User: The target is bacterial virulence-associated protein A, possibly just one domain: MPMKNPPHPGDLIKTEVVEALGLNVSKAAEILKVRRATLSDLLNGKAALTPDMALRIEKAFGPDMDHLLRMQLAYDVARTRKHARDISVKRYIPA

My starting binder is a nanobody: QVQLVESGGGLVQAGGSLRLSCAASGFTHPPIYMAWFRRAPGKEREFVAAIGSFIGRPYYADSVKGRFTISRDHAKNTVSLQMNSLRPEDTAVYYCAATFGLFRRPFKAEDVSYWGQGTRVTVSA

Predicted starting complex, target first:
């Protein structure tokens, strides 16, 4: 049974922004004025893309903050749908 | 409604050049990649080139590297494929494609979210 998993937005930022600009993580973190560990966690899928980080990426590198955050939303929706059966909530039926 | 409209196909002699264009409209959100695939008679669609929507990192199939150049115009929301040094084996229907949410390399037709109608390219010997 095939399952579709959208990539974590950090994976796309790593390949399509950081690597596309020829930067390593240390230099990108310096430009973004964040700790290297903070950026590394994002790029390796260990941390969610936050609005503050998305704005920093837009200011420094150009990709639209709104576009980046829509990717995070899509990831979160897909991940939540995958464990929908673990959430036991019934439809409310009005009297 | 999402639309991808290709143009620029035609007949050209081997060694010649063609430029394909794809106009994209109706997206609520920008795609992650815009791409070109092609289908030769009797064959499956195969990846030709792709370009990312952020910085614009290009990707090419080995068979077209050095001969084809993918580019995009953000202002016009178009993607183009400059095809130089064309060969008879480049004869195919070329499809514009857009992908969302899924990212696999090499790019595969099964990951495409939207297809254009196709534009025919014929390269004569």
């Amino acid at each position: 049974m095939p399952m579709k998993n959208p990539p974590h937005p950090g994976d796309l930022i790593k390949t399509e922004v950081v690597e596309a600009l020829g930067l390593n993580v240390s230099k990108a973190a310096e430009i973004l004025k964040v700790r290297r560990a903070t950026l590394s966690d994002l790029l390796n899928g260990k941390a969610a893309l936050t609005p503050d980080m998305a704005l920093r990426i837009e200011k420094a590198f150009g990709p639209d903050m709104d576009h980046l955050l829509r990717m995070q939303l899509a990831y979160d929706v897909a991940r939540t749908r995958k464990h929908a059966r673990d959430i036991s909530v019934k439809r409310y039926i009005p009297a | 409604q999402v639309q991808l409209v290709e143009s620029g196909g035609g007949l050209v002699q081997a060694g010649g050049s063609l430029r394909l264009s794809c106009a994209a409209s109706g997206f609520t959100h920008p795609p992650i990649y815009m791409a070109w695939f092609r289908r030769a008679p009797g064959k499956e669609r195969e990846f030709v080139a792709a370009i990312g929507s952020f910085i614009g990192r290009p990707y090419y199939a080995d068979s077209v590297k050095g001969r084809f150049t993918i580019s995009r115009d953000h202002a016009k929301n178009t993607v183009s494929l400059q095809m130089n040094s064309l060969r008879p084996e480049d004869t195919a229907v070329y499809y514009c494609a857009a992908t969302f949410g899924l990212f696999r390399r090499p790019f595969k037709a099964e990951d495409v979210s939207y297809w254009g109608q196709g534009t025919r390219v014929t390269v004569s010997a």

Where does it sit?

Model: On a largely helical site, where the target's hydrophobic Leu12, Val17, Leu21, Leu68 and Met71 lie alongside its polar Glu16, His67 and Arg70. All structures and outcomes here are computed, not measured, and real binding may differ.

User: Each mutant alters the current lead, initially this nanobody. Binder Pro30 rests on target His67 and hydrogen-bonds to it through the backbone; Gly101 has no steady contact. Does Pro30Thr + Gly101Leu leave binding unchanged?

Model: No, predicted binding drops sharply, and no reliable pose emerges. Losing proline's rigidity or glycine's flexibility could be responsible.

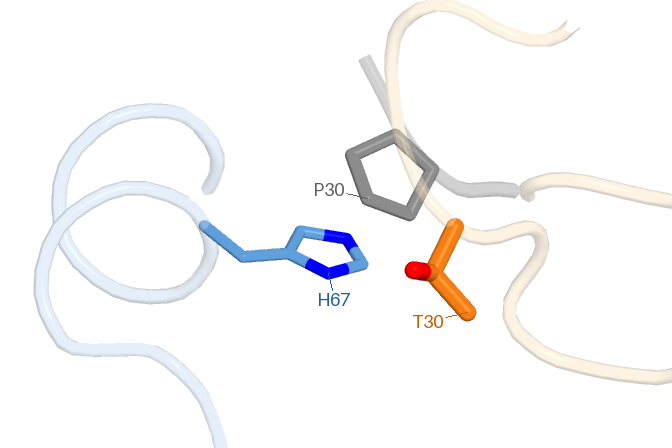
Pro30Thr near target His67, with the old side chain gray, the new one orange and the target blue. Throughout, dashed lines are the polar contacts of just the one model drawn; the description keeps to bonds found in a majority of the models.

User: Binder His29 lies against target Arg70 and hydrogen-bonds to it, while Ser53 grazes target His67. Rate His29Phe + Ser53Thr as positive, negative or null for affinity.

Model: Positive, by prediction, making this the current lead. Phe29 lies against Arg70 without the hydrogen bond, and Thr53 has no steady contact. That bond seems dispensable, though neither change can be credited alone.

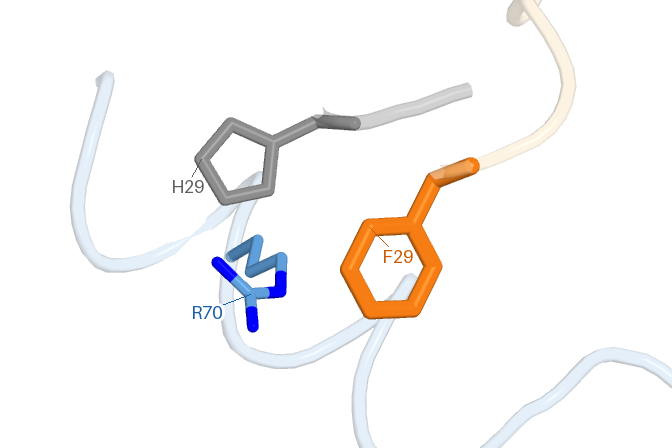
His29Phe beside target Arg70.

User: Binder Ile32 touches target Met71. Does Ile32Val strengthen the hold?

Model: No, predicted binding stays roughly where it was, so the lead stands. Val32 only brushes target Leu12, suggesting that a little bulk can be spared here.

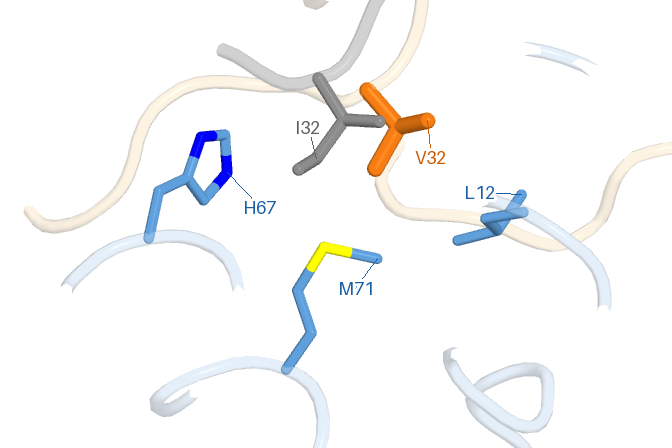
Ile32Val with target Leu12, His67 and Met71.

User: Neither Phe100 nor Gly101 in the binder makes a steady contact. Does Phe100Tyr + Gly101Ser make it stickier?

Model: Yes, stickier as modelled, and this becomes the current lead. Tyr100 meets target Met3, while Ser101 has no steady partner. Binder Phe29 also gains Met3, Ile32 gains target Pro7, and Phe54 trades target Val17 for Leu12. The pair may help by engaging the target's N-terminal loop.

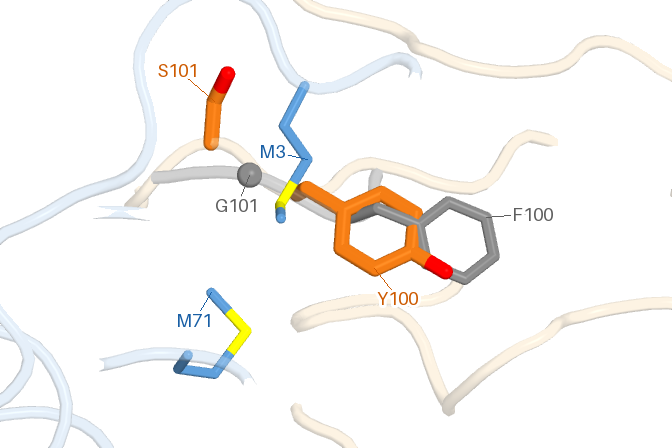
Phe100Tyr + Gly101Ser near target Met3 and Met71, with the old binder laid onto the new pose.

User: Binder Tyr33 hydrogen-bonds to target Glu16, and Tyr100 touches target Met3. Does Tyr33His + Tyr100Lys weaken or strengthen binding?

Model: It weakens predicted binding. His33 keeps the Glu16 bond, but Lys100 loses Met3. Binder Phe29 leaves target Met3 and Met71, and Pro30 loses its bond to target His67. Poorer packing around the methionines is a plausible cause.

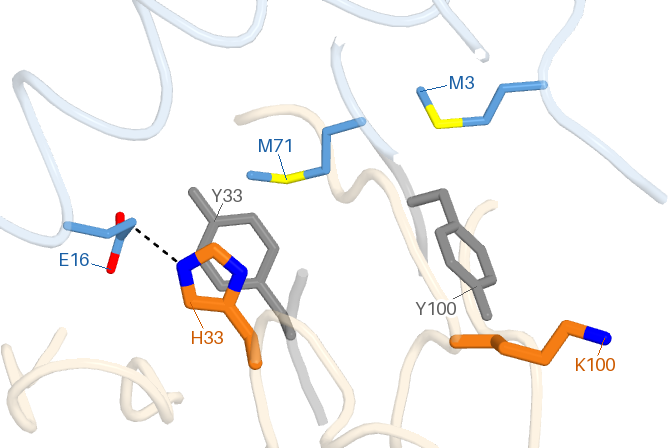
Tyr33His + Tyr100Lys with target Met3, Glu16 and Met71.

User: Binder Ile32 nestles among target Pro7, Leu12 and Met71, and Tyr59 hydrogen-bonds to target Glu16. Does Ile32Leu + Tyr59Val make a better or worse binder?

Model: A far worse one, by prediction, with no dependable pose. Valine cannot supply tyrosine's hydrogen bond, and leucine's different branching may fit poorly.

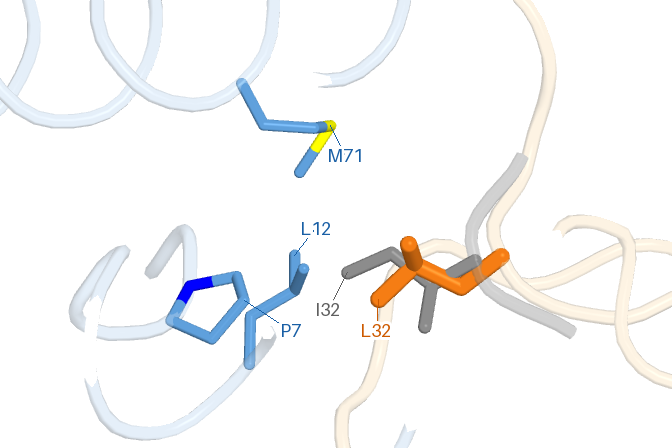
Ile32Leu among target Pro7, Leu12 and Met71.

User: Binder Tyr33 bonds to target Glu16, while Phe54 contacts target Leu12, Pro63, His67 and Leu68. Does Tyr33Arg + Phe54Thr leave binding unchanged?

Model: No, computed binding falls steeply, and the binder cannot be placed with confidence. Arginine could in principle pair with glutamate, but threonine is probably too small and polar for that hydrophobic patch. Either change may be at fault.

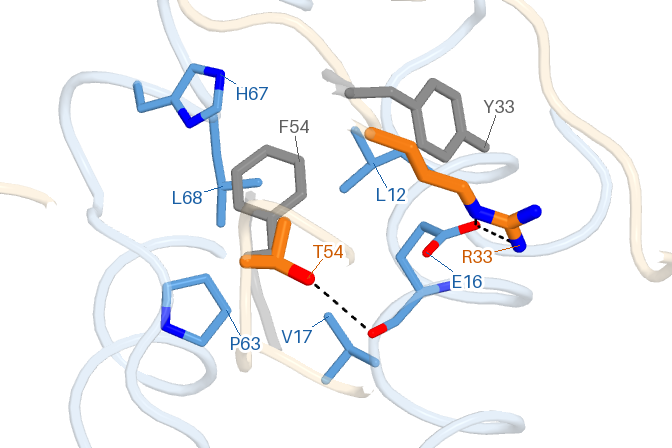
Tyr33Arg + Phe54Thr with target Leu12, Glu16, Pro63, His67 and Leu68.

User: Binder Glu110 has no lasting target contact. Rate Glu110Tyr as positive, negative or null.

Model: Null for predicted affinity, and it is not kept. Tyr110 finds no partner either, probably because it lies outside the interface.

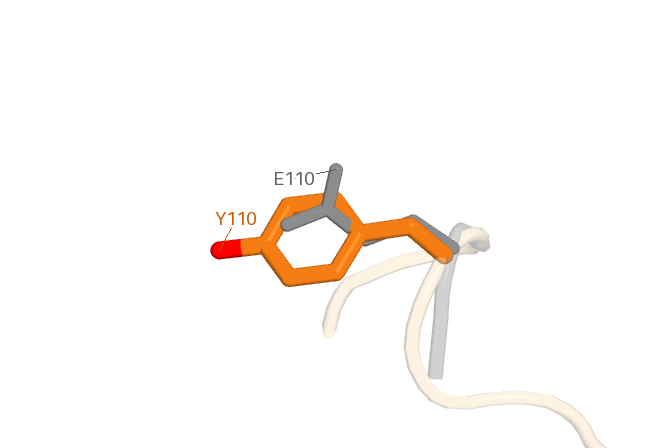
Glu110Tyr, with no target residue near enough to draw.

User: Binder Tyr100 leans on target Met3. Does Tyr100Leu strengthen the hold?

Model: No, modelled binding gets weaker. Leu100 makes no steady contact and the pose shifts, taking binder Phe29 off target Met3 and Met71, and Ile32 off target Pro7. Tyrosine seems to steady this side of the interface.

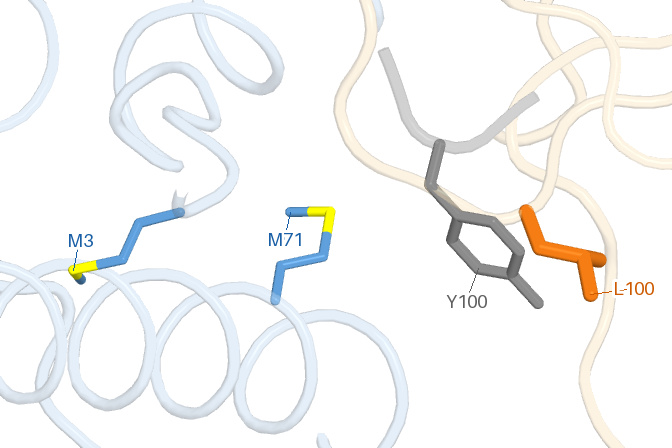
Tyr100Leu near target Met3 and Met71.

User: Does Tyr100Met, at that same contact with target Met3, make the binder stickier?

Model: No, less sticky in the prediction. Met100 also lacks a steady partner, the pose shifts, and the same neighboring contacts disappear. Hydrophobicity alone appears insufficient.

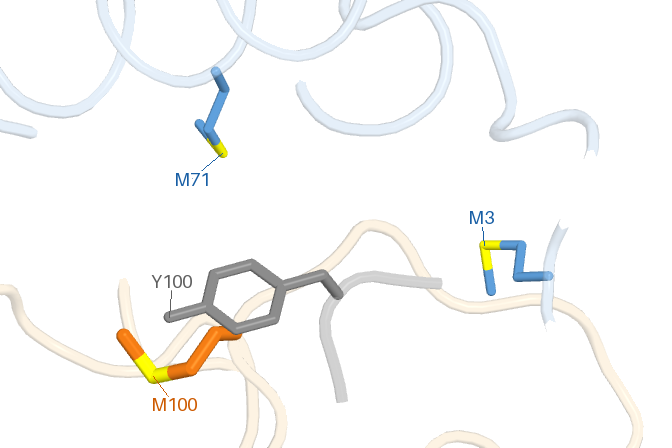
Tyr100Met near target Met3 and Met71.

User: Binder Ile55 sits against target Val17, Ala20, Leu21 and Pro63, and Tyr100 against target Met3. Does Ile55Asn + Tyr100Met weaken or strengthen binding?

Model: It greatly weakens predicted binding. In a different pose, Asn55 retains only Ala20, and Met100 forms a backbone-to-backbone hydrogen bond with target Asp64. The drop exceeds that of Tyr100Met alone, suggesting that a polar amide suits this greasy patch poorly.

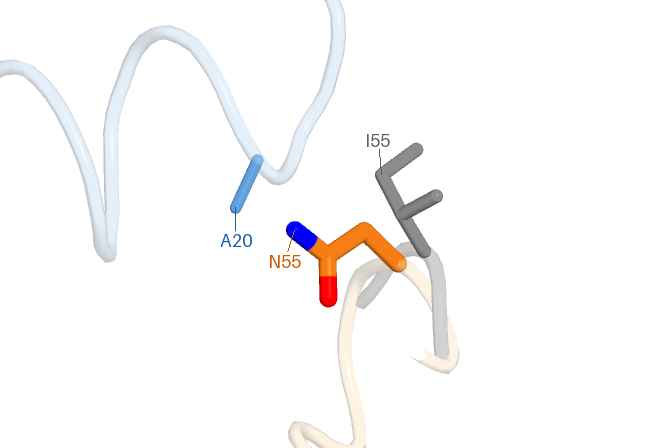
Ile55Asn near target Ala20, with the old binder laid onto the new pose.

User: Binder Leu102 touches target Pro7 and Asp11. Does Leu102Met make a better or worse binder?

Model: Neither; it is predicted to be comparable, so leucine stays. Met102 keeps both contacts and adds target Leu12, while binder Phe54 gains target Val17. Extra contacts need not bring a benefit.

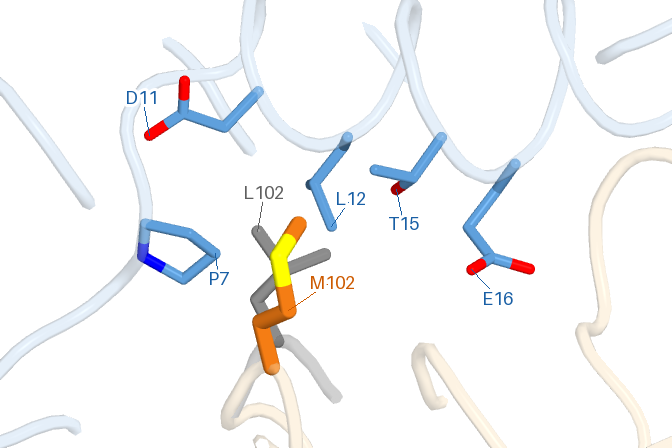
Leu102Met with target Pro7, Asp11 and Leu12.

User: Binder Phe54 covers target Leu12, Pro63, His67 and Leu68, and Leu102 meets target Pro7 and Asp11. Does Phe54Leu + Leu102Asn leave binding unchanged?

Model: Yes, about unchanged as computed, and the lead stands. Leu54 gives up Leu12 but adds target Glu16, Val17 and Met71. Asn102 keeps only Pro7, and binder Phe29 loses target Met3 and Met71. Position 54 may not need a ring, although gains and losses could be cancelling.

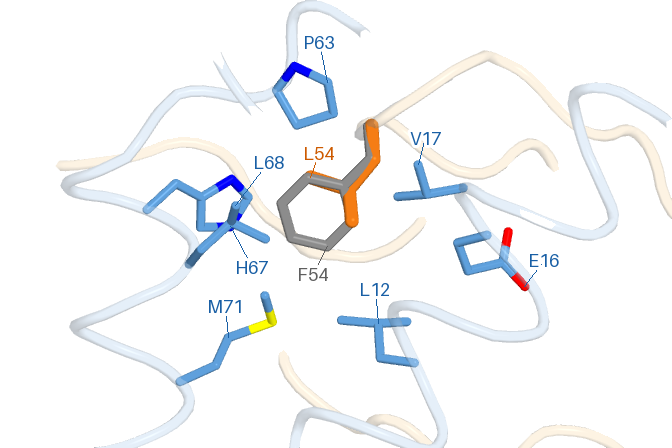
Phe54Leu among target Leu12, Val17, Pro63, His67, Leu68 and Met71.

User: Binder Tyr33 hydrogen-bonds to target Glu16, and Thr53 now skims target His67. Rate Tyr33Phe + Thr53Asn as positive, negative or null.

Model: Strongly negative for predicted affinity. Phe33 still touches Glu16 but loses the bond, while Asn53 gains one to His67. Removing the carboxylate's hydroxyl partner may be costly, though the asparagine could also hurt.

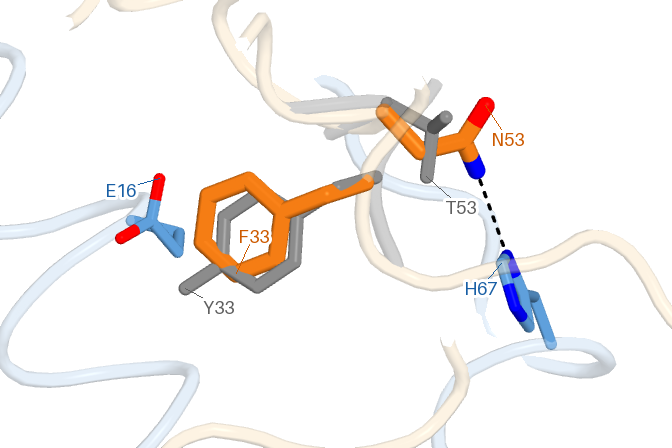
Tyr33Phe + Thr53Asn with target Glu16 and His67.

User: Binder Phe29 contacts target Met3, Arg70 and Met71, sharing Met3 with binder Tyr100. Does Phe29Arg + Tyr100Phe strengthen the hold?

Model: No, binding is expected to weaken. The pose shifts, Arg29 sits near Arg70, and Phe100 has no steady contact. Repulsion between positive charges and the missing hydroxyl are both plausible causes.

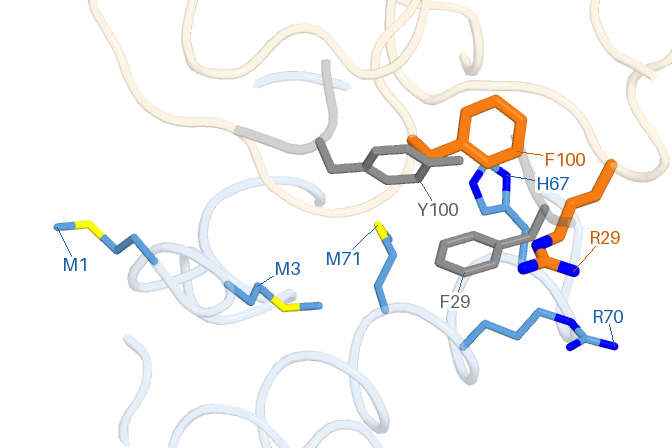
Phe29Arg + Tyr100Phe with target Met3, Arg70 and Met71.

User: Binder Phe29 has those same partners, while Arg57 touches target Ala20 and hydrogen-bonds to the backbone of target Thr15. Does Phe29Gln + Arg57Tyr make it stickier?

Model: No, far less sticky as modelled, with no trustworthy pose. The cause may be lost hydrophobic packing at 29, loss of arginine's long-reaching hydrogen bond, or both.

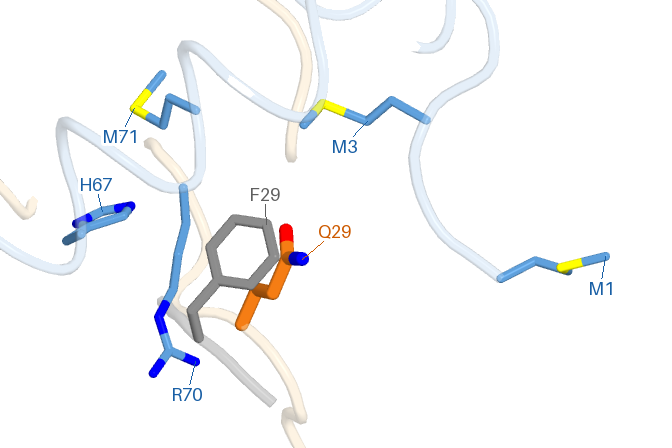
Phe29Gln near target Met3, Arg70 and Met71.

User: Binder Thr53 grazes target His67, and Ile55 meets target Val17, Ala20, Leu21 and Pro63. Does Thr53Ser + Ile55Val weaken or strengthen binding?

Model: It weakens computed binding. Ser53 still grazes His67, but Val55 no longer reaches Ala20. Each change removes a carbon, and either could loosen the fit.

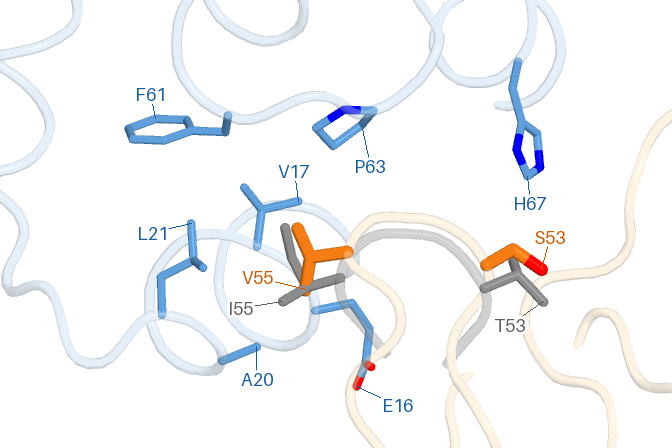
Thr53Ser + Ile55Val with target Val17, Ala20, Leu21, Pro63 and His67.

User: Binder Pro31 makes only glancing contact with target His67. Does Pro31Thr make a better or worse binder?

Model: A far worse one, by prediction. Thr31 touches His67 just as lightly, but neighboring Pro30 loses its backbone bond to that residue. Proline at 31 probably holds the loop in shape.

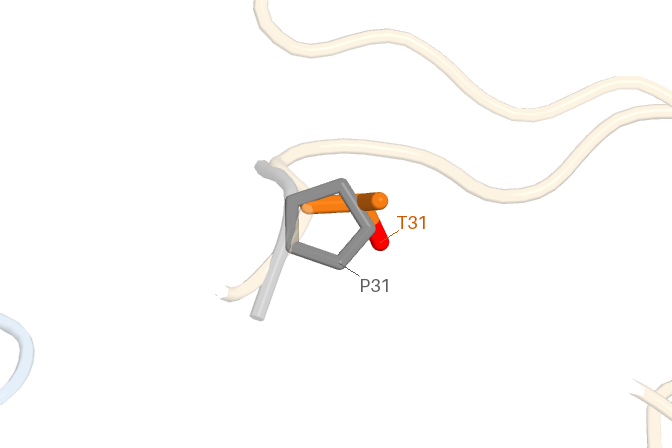
Pro31Thr, with no target residue near enough to draw.

User: Binder Phe29 rests against target Met3, Arg70 and Met71. Does Phe29Val leave binding unchanged?

Model: No, predicted binding goes up, making this the current lead. Val29 keeps Met3 and Arg70, binder Thr28 gains a backbone hydrogen bond to Arg70, and binder Tyr100 reaches Met71. A smaller hydrophobic side chain may let its neighbors settle closer.

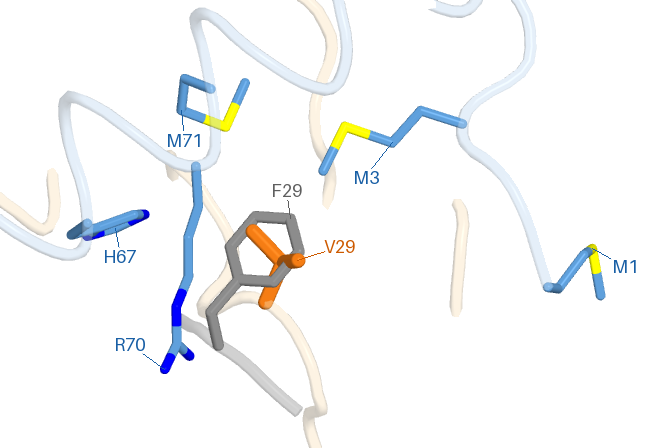
Phe29Val near target Met3, Arg70 and Met71.

User: Which design comes out best overall?

Model: The one carrying His29Val + Ser53Thr + Phe100Tyr + Gly101Ser: QVQLVESGGGLVQAGGSLRLSCAASGFTVPPIYMAWFRRAPGKEREFVAAIGTFIGRPYYADSVKGRFTISRDHAKNTVSLQMNSLRPEDTAVYYCAATYSLFRRPFKAEDVSYWGQGTRVTVSA

It is predicted to bind far better than the start, with moderate confidence in its interface.

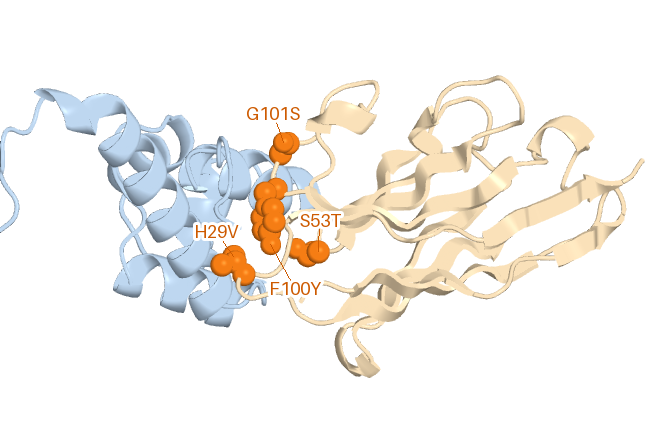
The final complex, with the target pale blue, the binder pale orange and side chains that differ from the start as orange spheres.

User: What does this target want from a binder?

Model: The predictions favor a hydrophobic center: binder Ile32 or valine near target Leu12, Phe54 or possibly leucine against target Pro63, His67 and Leu68, and Ile55 against target Val17, Ala20 and Leu21. Around it, they favor keeping hydrogen bonds from binder Tyr33 and Tyr59 to target Glu16, and from Arg57 to the backbone of target Thr15, though these positions change only in paired mutants.

Near target Met3, they favor a compact hydrophobic valine at binder position 29 and tyrosine at 100, with Pro30 and Pro31 apparently positioning the backbone for target His67. Binder positions 102 and 110 look more tolerant. The predictions argue against replacing those prolines or Tyr100 and, less certainly, against polar side chains at 54 or 55, removing hydrogen-bond donors from around target Glu16, and placing positive charge beside target Arg70.